Reshaping a minibinder against a Streptomyces GAF domain protein

The target is a GAF domain-containing protein from Streptomyces, and the starting design is a 65-residue minibinder. Every structure and every change in binding described here comes from computation, not measurement.

Target sequence: MTSDHRDLVLATLSQNPAVIRTRRELLARHGVTGEADASFDDIADRLAAETGFPYAMVNFTLERQHFAGLHNPPADSGLSIVGRDMDPRHGWCPHVVDRELGLPLHDVHASRLYSGNPVVDAIGITAYYGEPLIHPDTGTVLGTVCVIDQRVHELTESDGLMAIVEKAAAETMANILSR

Starting design: MSREERLPRPYRFLLRMYRELIKRVPPEEYPNSMDGENFLIYLRAYAEATGQTPEEVLAELEAEA

Predicted complex (target, then binder):
């Protein structure tokens, strides 16, 4: 891989088995399996309410992406309903995990680097705001907390949206560590 | 309360992006990295909103960082 190649965060998604094992072991230490969890669902519901976004997730990055917390829009909204399981390479959360840093995307089509990549998501993501779940003792990123919308959002909303997402990520990590 | 906490929230957001960016990406690579490109998008939007050039805002960020 050369420095001139556009091996962007999208193209460098890593599924290192040793790192996945570490994530699973750390989660298991706290009794977290990645399966649907009422308290993570509650965090996702509150995150969606506070941001006004139709989708919110607490996502653990294992062999697949596990939405242990999930808020979907109402069934009659005309928006797609997402399941709790996703290919490990899809969406923007893998990039948050690899970067180990929050990712504010007001319009995924505004980035020259994103608009040319074959990243496919059936729900047509246009805006994404995500924060990594970093295990404080080890620095290991366990997953993400994020919100997703099919609409473009104004750039000036990003500071407020990320503050809300960051708070939800802190609540999620505190929840994990308390188990 | 710190001096930084008194700065306008949109500027503080941009400043946090910048601080992480300079740890990770050399300036000549900003257009060719996700973090750099996203920072430039936010930099330009902030400059437009405040009636500044991106270069002026960047100089302020450099001094603050």
């Amino acid at each position: 891989m050369t420095s001139d190649h556009r091996d962007l965060v999208l193209a460098t998604l890593s599924q290192n088995p040793a790192v996945i094992r570490t994530r699973r072991e750390l989660l298991a230490r706290h009794g977290v399996t990645g399966e649907a969890d009422a308290s993570f669902d509650d965090i996702a519901d509150r995150l969606a309410a506070e941001t006004g976004f139709p989708y919110a997730m607490v996502n653990f990055t294992l062999e697949r992406q596990h939405f242990a917390g999930l808020h979907n829009p109402p069934a009659d909204s005309g928006l797609s309903i997402v399941g709790r399981d996703m290919d490990p390479r899809h969406g923007w959360c893998p990039h948050v995990v690899d970067r180990e840093l929050g990712l504010p995307l007001h319009d995924v089509h505004a980035s020259r680097l994103y608009s040319g990549n074959p990243v496919v998501d059936a729900i047509g993501i246009t805006a994404y705001y995500g924060e990594p779940l970093i295990h404080p003792d080890t620095g290991t990123v366990l997953g993400t907390v994020c919100v997703i919308d099919q609409r473009v959002h104004e750039l000036t909303e990003s500071d407020g949206l990320m503050a809300i997402v960051e708070k939800a990520a802190a609540e999620t990590m505190a929840n994990i560590l308390s188990r | 309360m710190s001096r930084e906490e008194r700065l306008p929230r949109p500027y503080r957001f941009l400043l946090r992006m910048y601080r992480e960016l300079i740890k990770r990406v050399p300036p000549e690579e900003y257009p060719n990295s996700m973090d750099g490109e996203n920072f430039l998008i936010y930099l330009r939007a902030y400059a437009e909103a405040t009636g500044q050039t991106p270069e002026e805002v960047l100089a302020e960020l450099e001094a603050e960082a």

Residues numbered above 65 belong to the target, and the rest are the binder's unless stated otherwise. The binder docks through two helices. On the first, F13 lies against P104, S158, D159 and M162, while R16 forms a salt bridge with E166. On the second, D35 pairs with R99, N38 and Y42 hydrogen-bond to the backbone of P104, and I41, Y42 and A45 gather around L155. Each mutant is built on and compared with the template, the best design so far.

Mutant 1. E20R/M34I changes both helices: E20 rests on L101, and M34 on H95, L103 and Y114. The mutant is predicted to bind better and becomes the template. R20 stays against L101, while I34 touches H95, R99 and Y114. A positive charge may suit the acidic target surface near position 20, though neither replacement is tested alone.

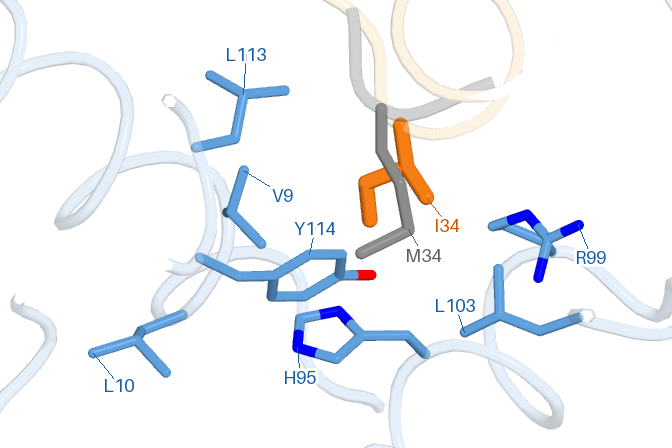
M34I beside target H95, R99, L103 and Y114, with the old side chain gray, the new one orange and the target's residues blue. In every panel, a dashed line is a polar contact in that particular model; only those that persist from model to model count as bonds in the text.

Mutant 2. S2A/R9I/E48K replaces a loop arginine that pairs with D159, plus two residues without lasting target contacts. Predicted affinity rises, and all three are carried forward. I9 only grazes the target, but its neighbors engage: P8 makes a backbone hydrogen bond with T156, P10 meets D159, and R12 takes over the salt bridge. The gain may come from a better-seated loop.

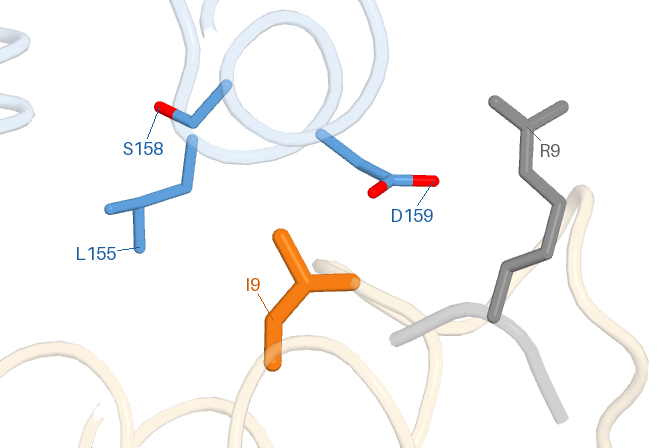
R9I near target L155, S158 and D159, with the old binder overlaid on the new pose.

Mutant 3. R16K/I34M/N38Q alters the partner of E166, the isoleucine against W92, H95 and Y114, and the asparagine bonded to P104. The combination is predicted to be neutral, so the template stays. In a shifted pose, K16 leaves E166 for L101, M34 gains a backbone hydrogen bond to Y114, and Q38 bonds to both R99 and P104. Gains and losses plausibly cancel.

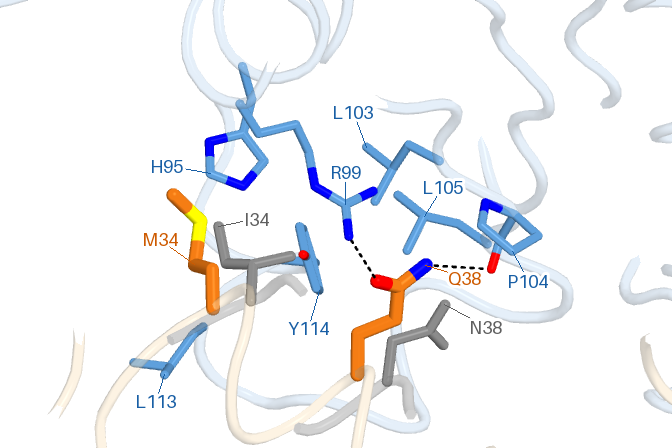
I34M and N38Q among target H95, R99, P104, L113 and Y114.

Mutant 4. P10I/Y18R swaps the loop proline lying on D159 and a first-helix tyrosine with no stable target partner. It is predicted to bind worse and is dropped. I10 touches T156, R18 finds no partner, and both the P8–T156 bond and the R16–E166 bridge disappear. Proline's rigidity may help position the loop, although losing Y18 could also disturb the binder's fold.

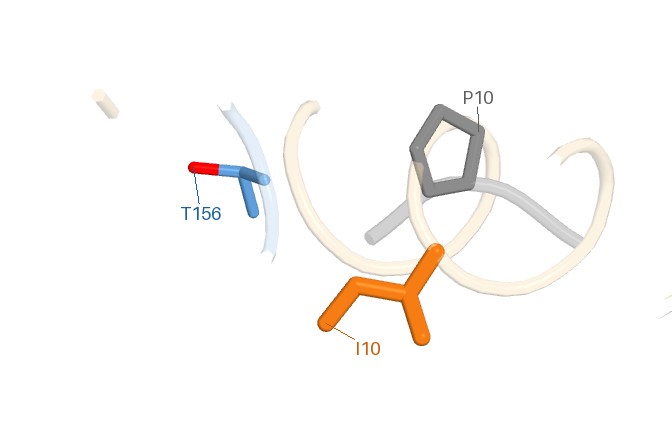
P10I beside target T156, with the old binder overlaid on the new pose.

Mutant 5. In R24V/P31E, the outgoing first-helix arginine bonds to the R99 backbone, pairs with E100 and touches L101, while the loop proline skims L113. The pair is predicted to boost binding and joins the template. V24 sits against R99, and E31 only brushes R112 and L113. These contacts do not explain the gain, since polar interactions are lost with little in return.

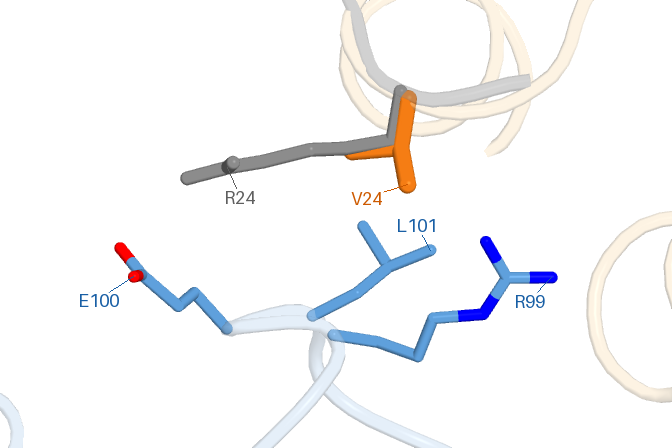
R24V beside target R99, E100 and L101.

Mutant 6. R20H/Y42W replaces an arginine that now bridges E131 and E166, and the tyrosine that hydrogen-bonds to P104 and S158. Predicted affinity falls, and the template stands. The binder shifts, with H20 touching R99 and L101 but neither glutamate. W42 keeps the P104 bond and reaches H106 and Y129, but loses S158. The missing charge, the bulkier ring or the absent hydroxyl could each contribute.

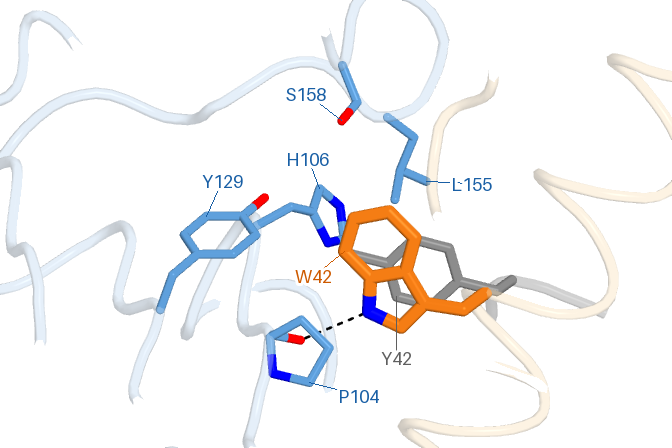
Y42W among target P104, H106, Y129, L155 and S158.

Mutant 7. R6E/E37L changes a loop residue without regular target contact and a second-helix glutamate bonded to S111 and the R112 backbone. This is predicted to be strongly deleterious and is set aside. The pose moves, E6 remains unengaged, and L37 lies against L155. Leucine's side chain cannot accept hydrogen bonds, which probably releases that target loop.

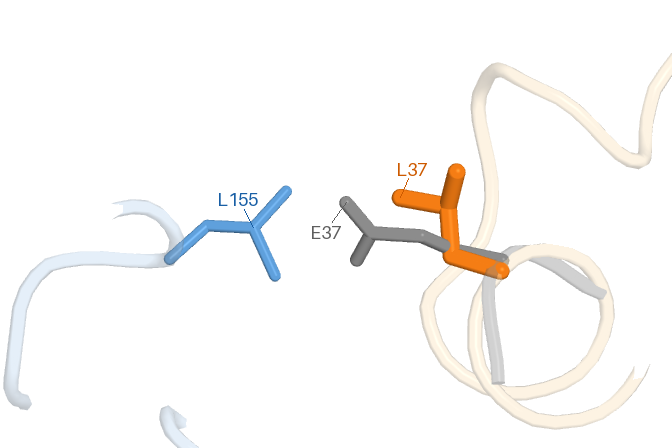
E37L near target L155, with the old binder overlaid on the new pose.

Mutant 8. P10I/N32H/Y42M replaces the proline on D159, a loop asparagine grazing L113, and the tyrosine bonded to P104 and S158. The mutant is predicted to bind far worse and is discarded. It docks differently: I10 meets P104, S158 and D159, H32 just reaches the target's D4, and M42 skims P104 and L155. Losing the tyrosine's ring and hydrogen bonds is one likely contributor.

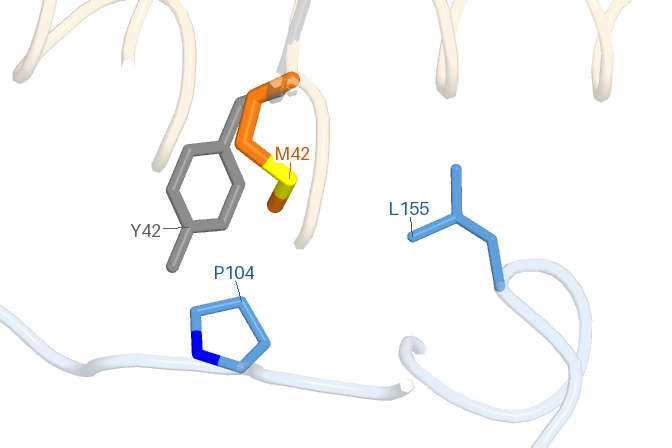
Y42M near target P104 and L155, with the old binder overlaid on the new pose.

Mutant 9. I34F/Y42M alters the second helix where I34 rests on W92 and L113 and Y42 lies against P104, L155 and S158. Predicted affinity falls sharply, leaving the template in place. No reliable docking emerges, so new contacts are unknown. A second large loss involving Y42M suggests that the tyrosine matters, though phenylalanine may also crowd position 34.

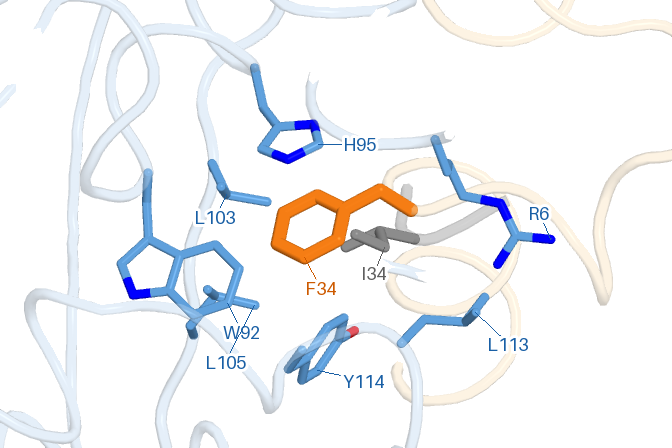
I34F among target W92, H95, L103, L113 and Y114.

Mutant 10. N38Y/Y42R exchanges both side chains that hydrogen-bond to the P104 backbone. It is predicted to diminish binding greatly and is not kept. The binder's placement is too uncertain to read contacts from. A bulky ring and a long, charged chain may be unable to reproduce the original bonding geometry.

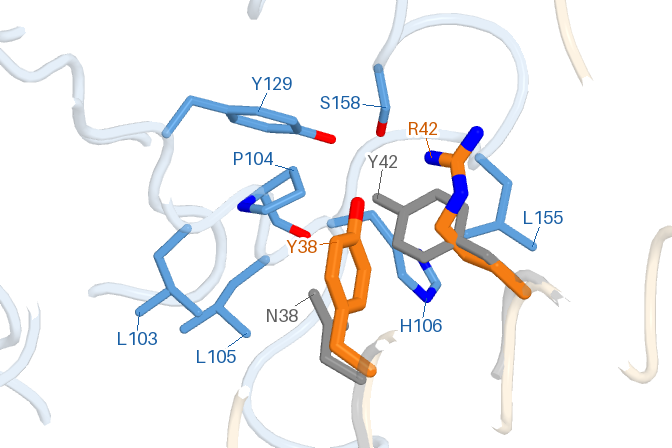
N38Y and Y42R overlaid on the template's pose, near target P104, L105, L155 and S158.

Mutant 11. V25W/S33E changes two loop residues that lightly touch R99, with S33 also brushing L113. The mutant is predicted to bind much worse, and the template remains. With no dependable pose, contacts offer no explanation. Added bulk or charge might distort the connection between the helices.

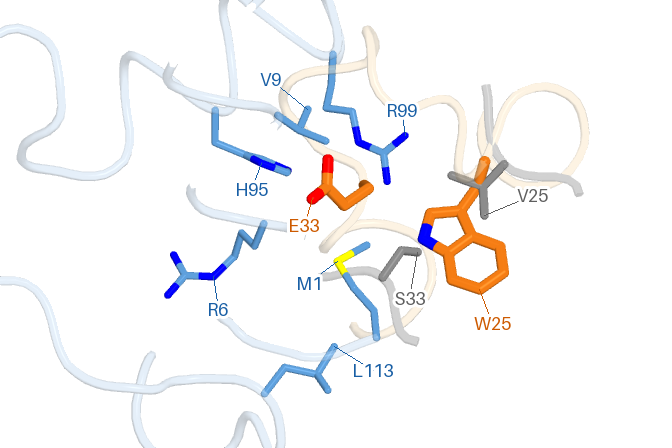
V25W and S33E overlaid on the template's pose, near target H95, R99 and L113.

Mutant 12. P10I/I34A replaces the proline on D159 and shortens the side chain on W92 and L113. Predicted affinity drops steeply, so neither is retained. In a shifted pose, I10 hardly reaches L155 and T156, A34 touches Y114, and the R12 and R16 salt bridges vanish. Alanine may underfill its site, but P10I also appears in two earlier losses, always with other replacements.

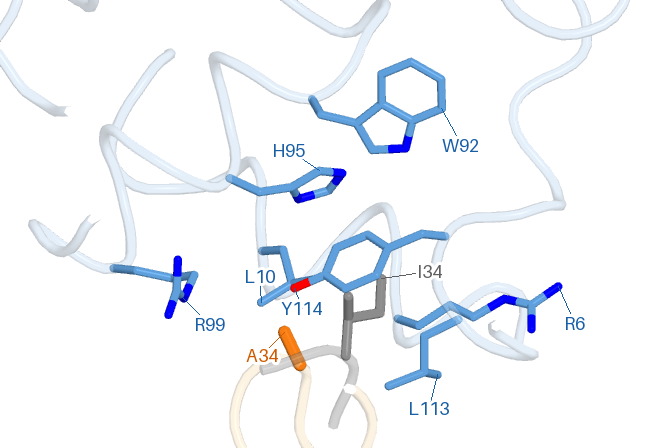
I34A among target W92, H95, L113 and Y114.

Mutant 13. N32I/A45V puts branched hydrophobic side chains at a loop position grazing L113 and a second-helix position grazing L155. The pair is predicted to be highly deleterious and is dropped. No trustworthy pose results, and the faint original contacts do not explain the loss. Possibly the loop needs a shape that asparagine allows, or the helix prefers alanine to valine.

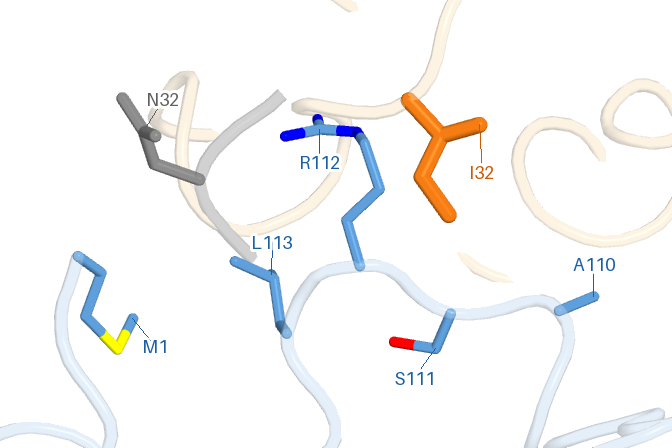
N32I overlaid on the template's pose, near target S111, R112 and L113.

Mutant 14. V24Q/D35Q changes two neighbors of R99: V24 leans on it, while D35 forms a salt bridge with it and hydrogen-bonds to H95. The mutant is predicted to bind worse and is passed over. Q24 only skims D98 and R99, and Q35 still touches R99 but loses both polar links. Removing the negative charge beside R99 is a plausible cause.

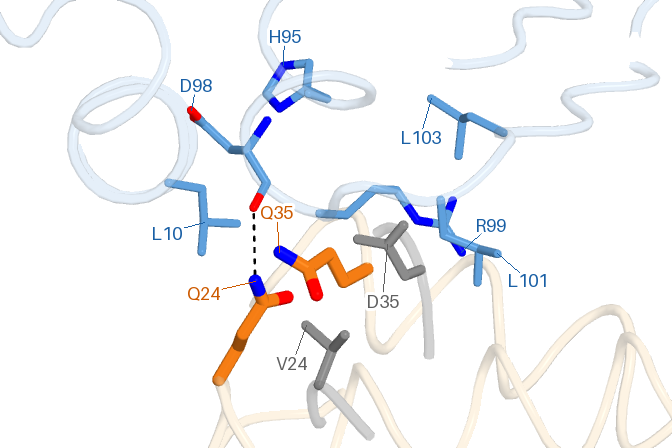
V24Q and D35Q beside target H95, D98, R99 and L101.

Mutant 15. N32H/I34A/I41Y replaces the asparagine near L113 and two isoleucines, one against W92 and L113, the other against A110 and L155. Predicted affinity falls a long way, and the template is unchanged. No credible pose is available to show why. Shrinking one hydrophobic contact while enlarging another could spoil the second helix's fit.

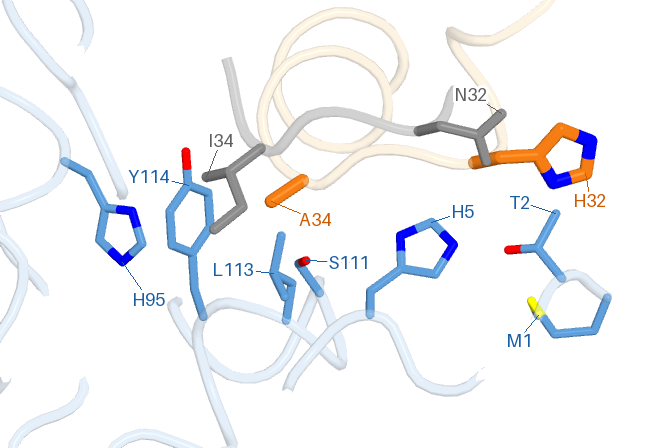
N32H and I34A overlaid on the template's pose, near target H95, S111, L113 and Y114.

The best design overall is mutant 5, which carries S2A/R9I/E20R/R24V/P31E/M34I/E48K. It is predicted to bind far better than the starting design, with a confidently modelled interface.

Final design: MAREERLPIPYRFLLRMYRRLIKVVPPEEYENSIDGENFLIYLRAYAKATGQTPEEVLAELEAEA

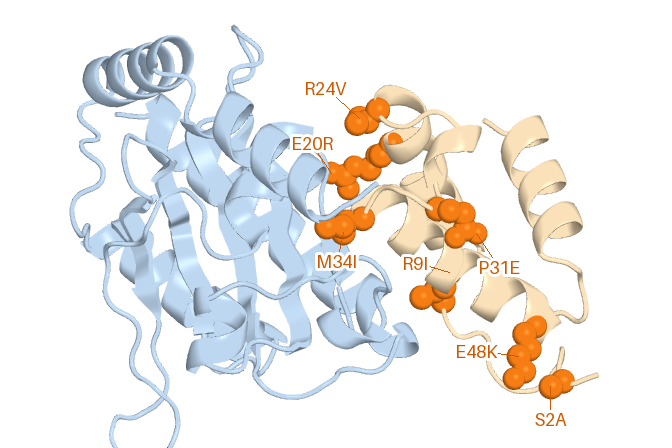
The final complex, with the target pale blue, the binder pale orange and side chains that differ from the start as orange spheres.

Against this target, the predictions favor a second helix that combines snug hydrophobic packing with well-placed polar groups. Isoleucines at 34 and 41 cover W92, L113, A110 and L155. An acid at 35 meets H95 and R99, and another at 37 holds S111 and R112. An amide at 38 and a tyrosine at 42 bond to the P104 backbone, with the tyrosine also engaging S158.

On the first helix, the predictions favor hydrophobic F13 and M17 over P104, a compact valine at 24, and arginines at 12, 16 and 20 facing acidic D159, E166 and E131. In the preceding loop, P8 and P10 sit against T156 and D159.

Because replacements always come in groups, the cautions about single positions are inferences. The predictions argue against replacing Y42 or P10, removing the charges at 20, 35 or 37, making position 34 tiny or aromatic, and adding bulk at lightly touching positions between the helices.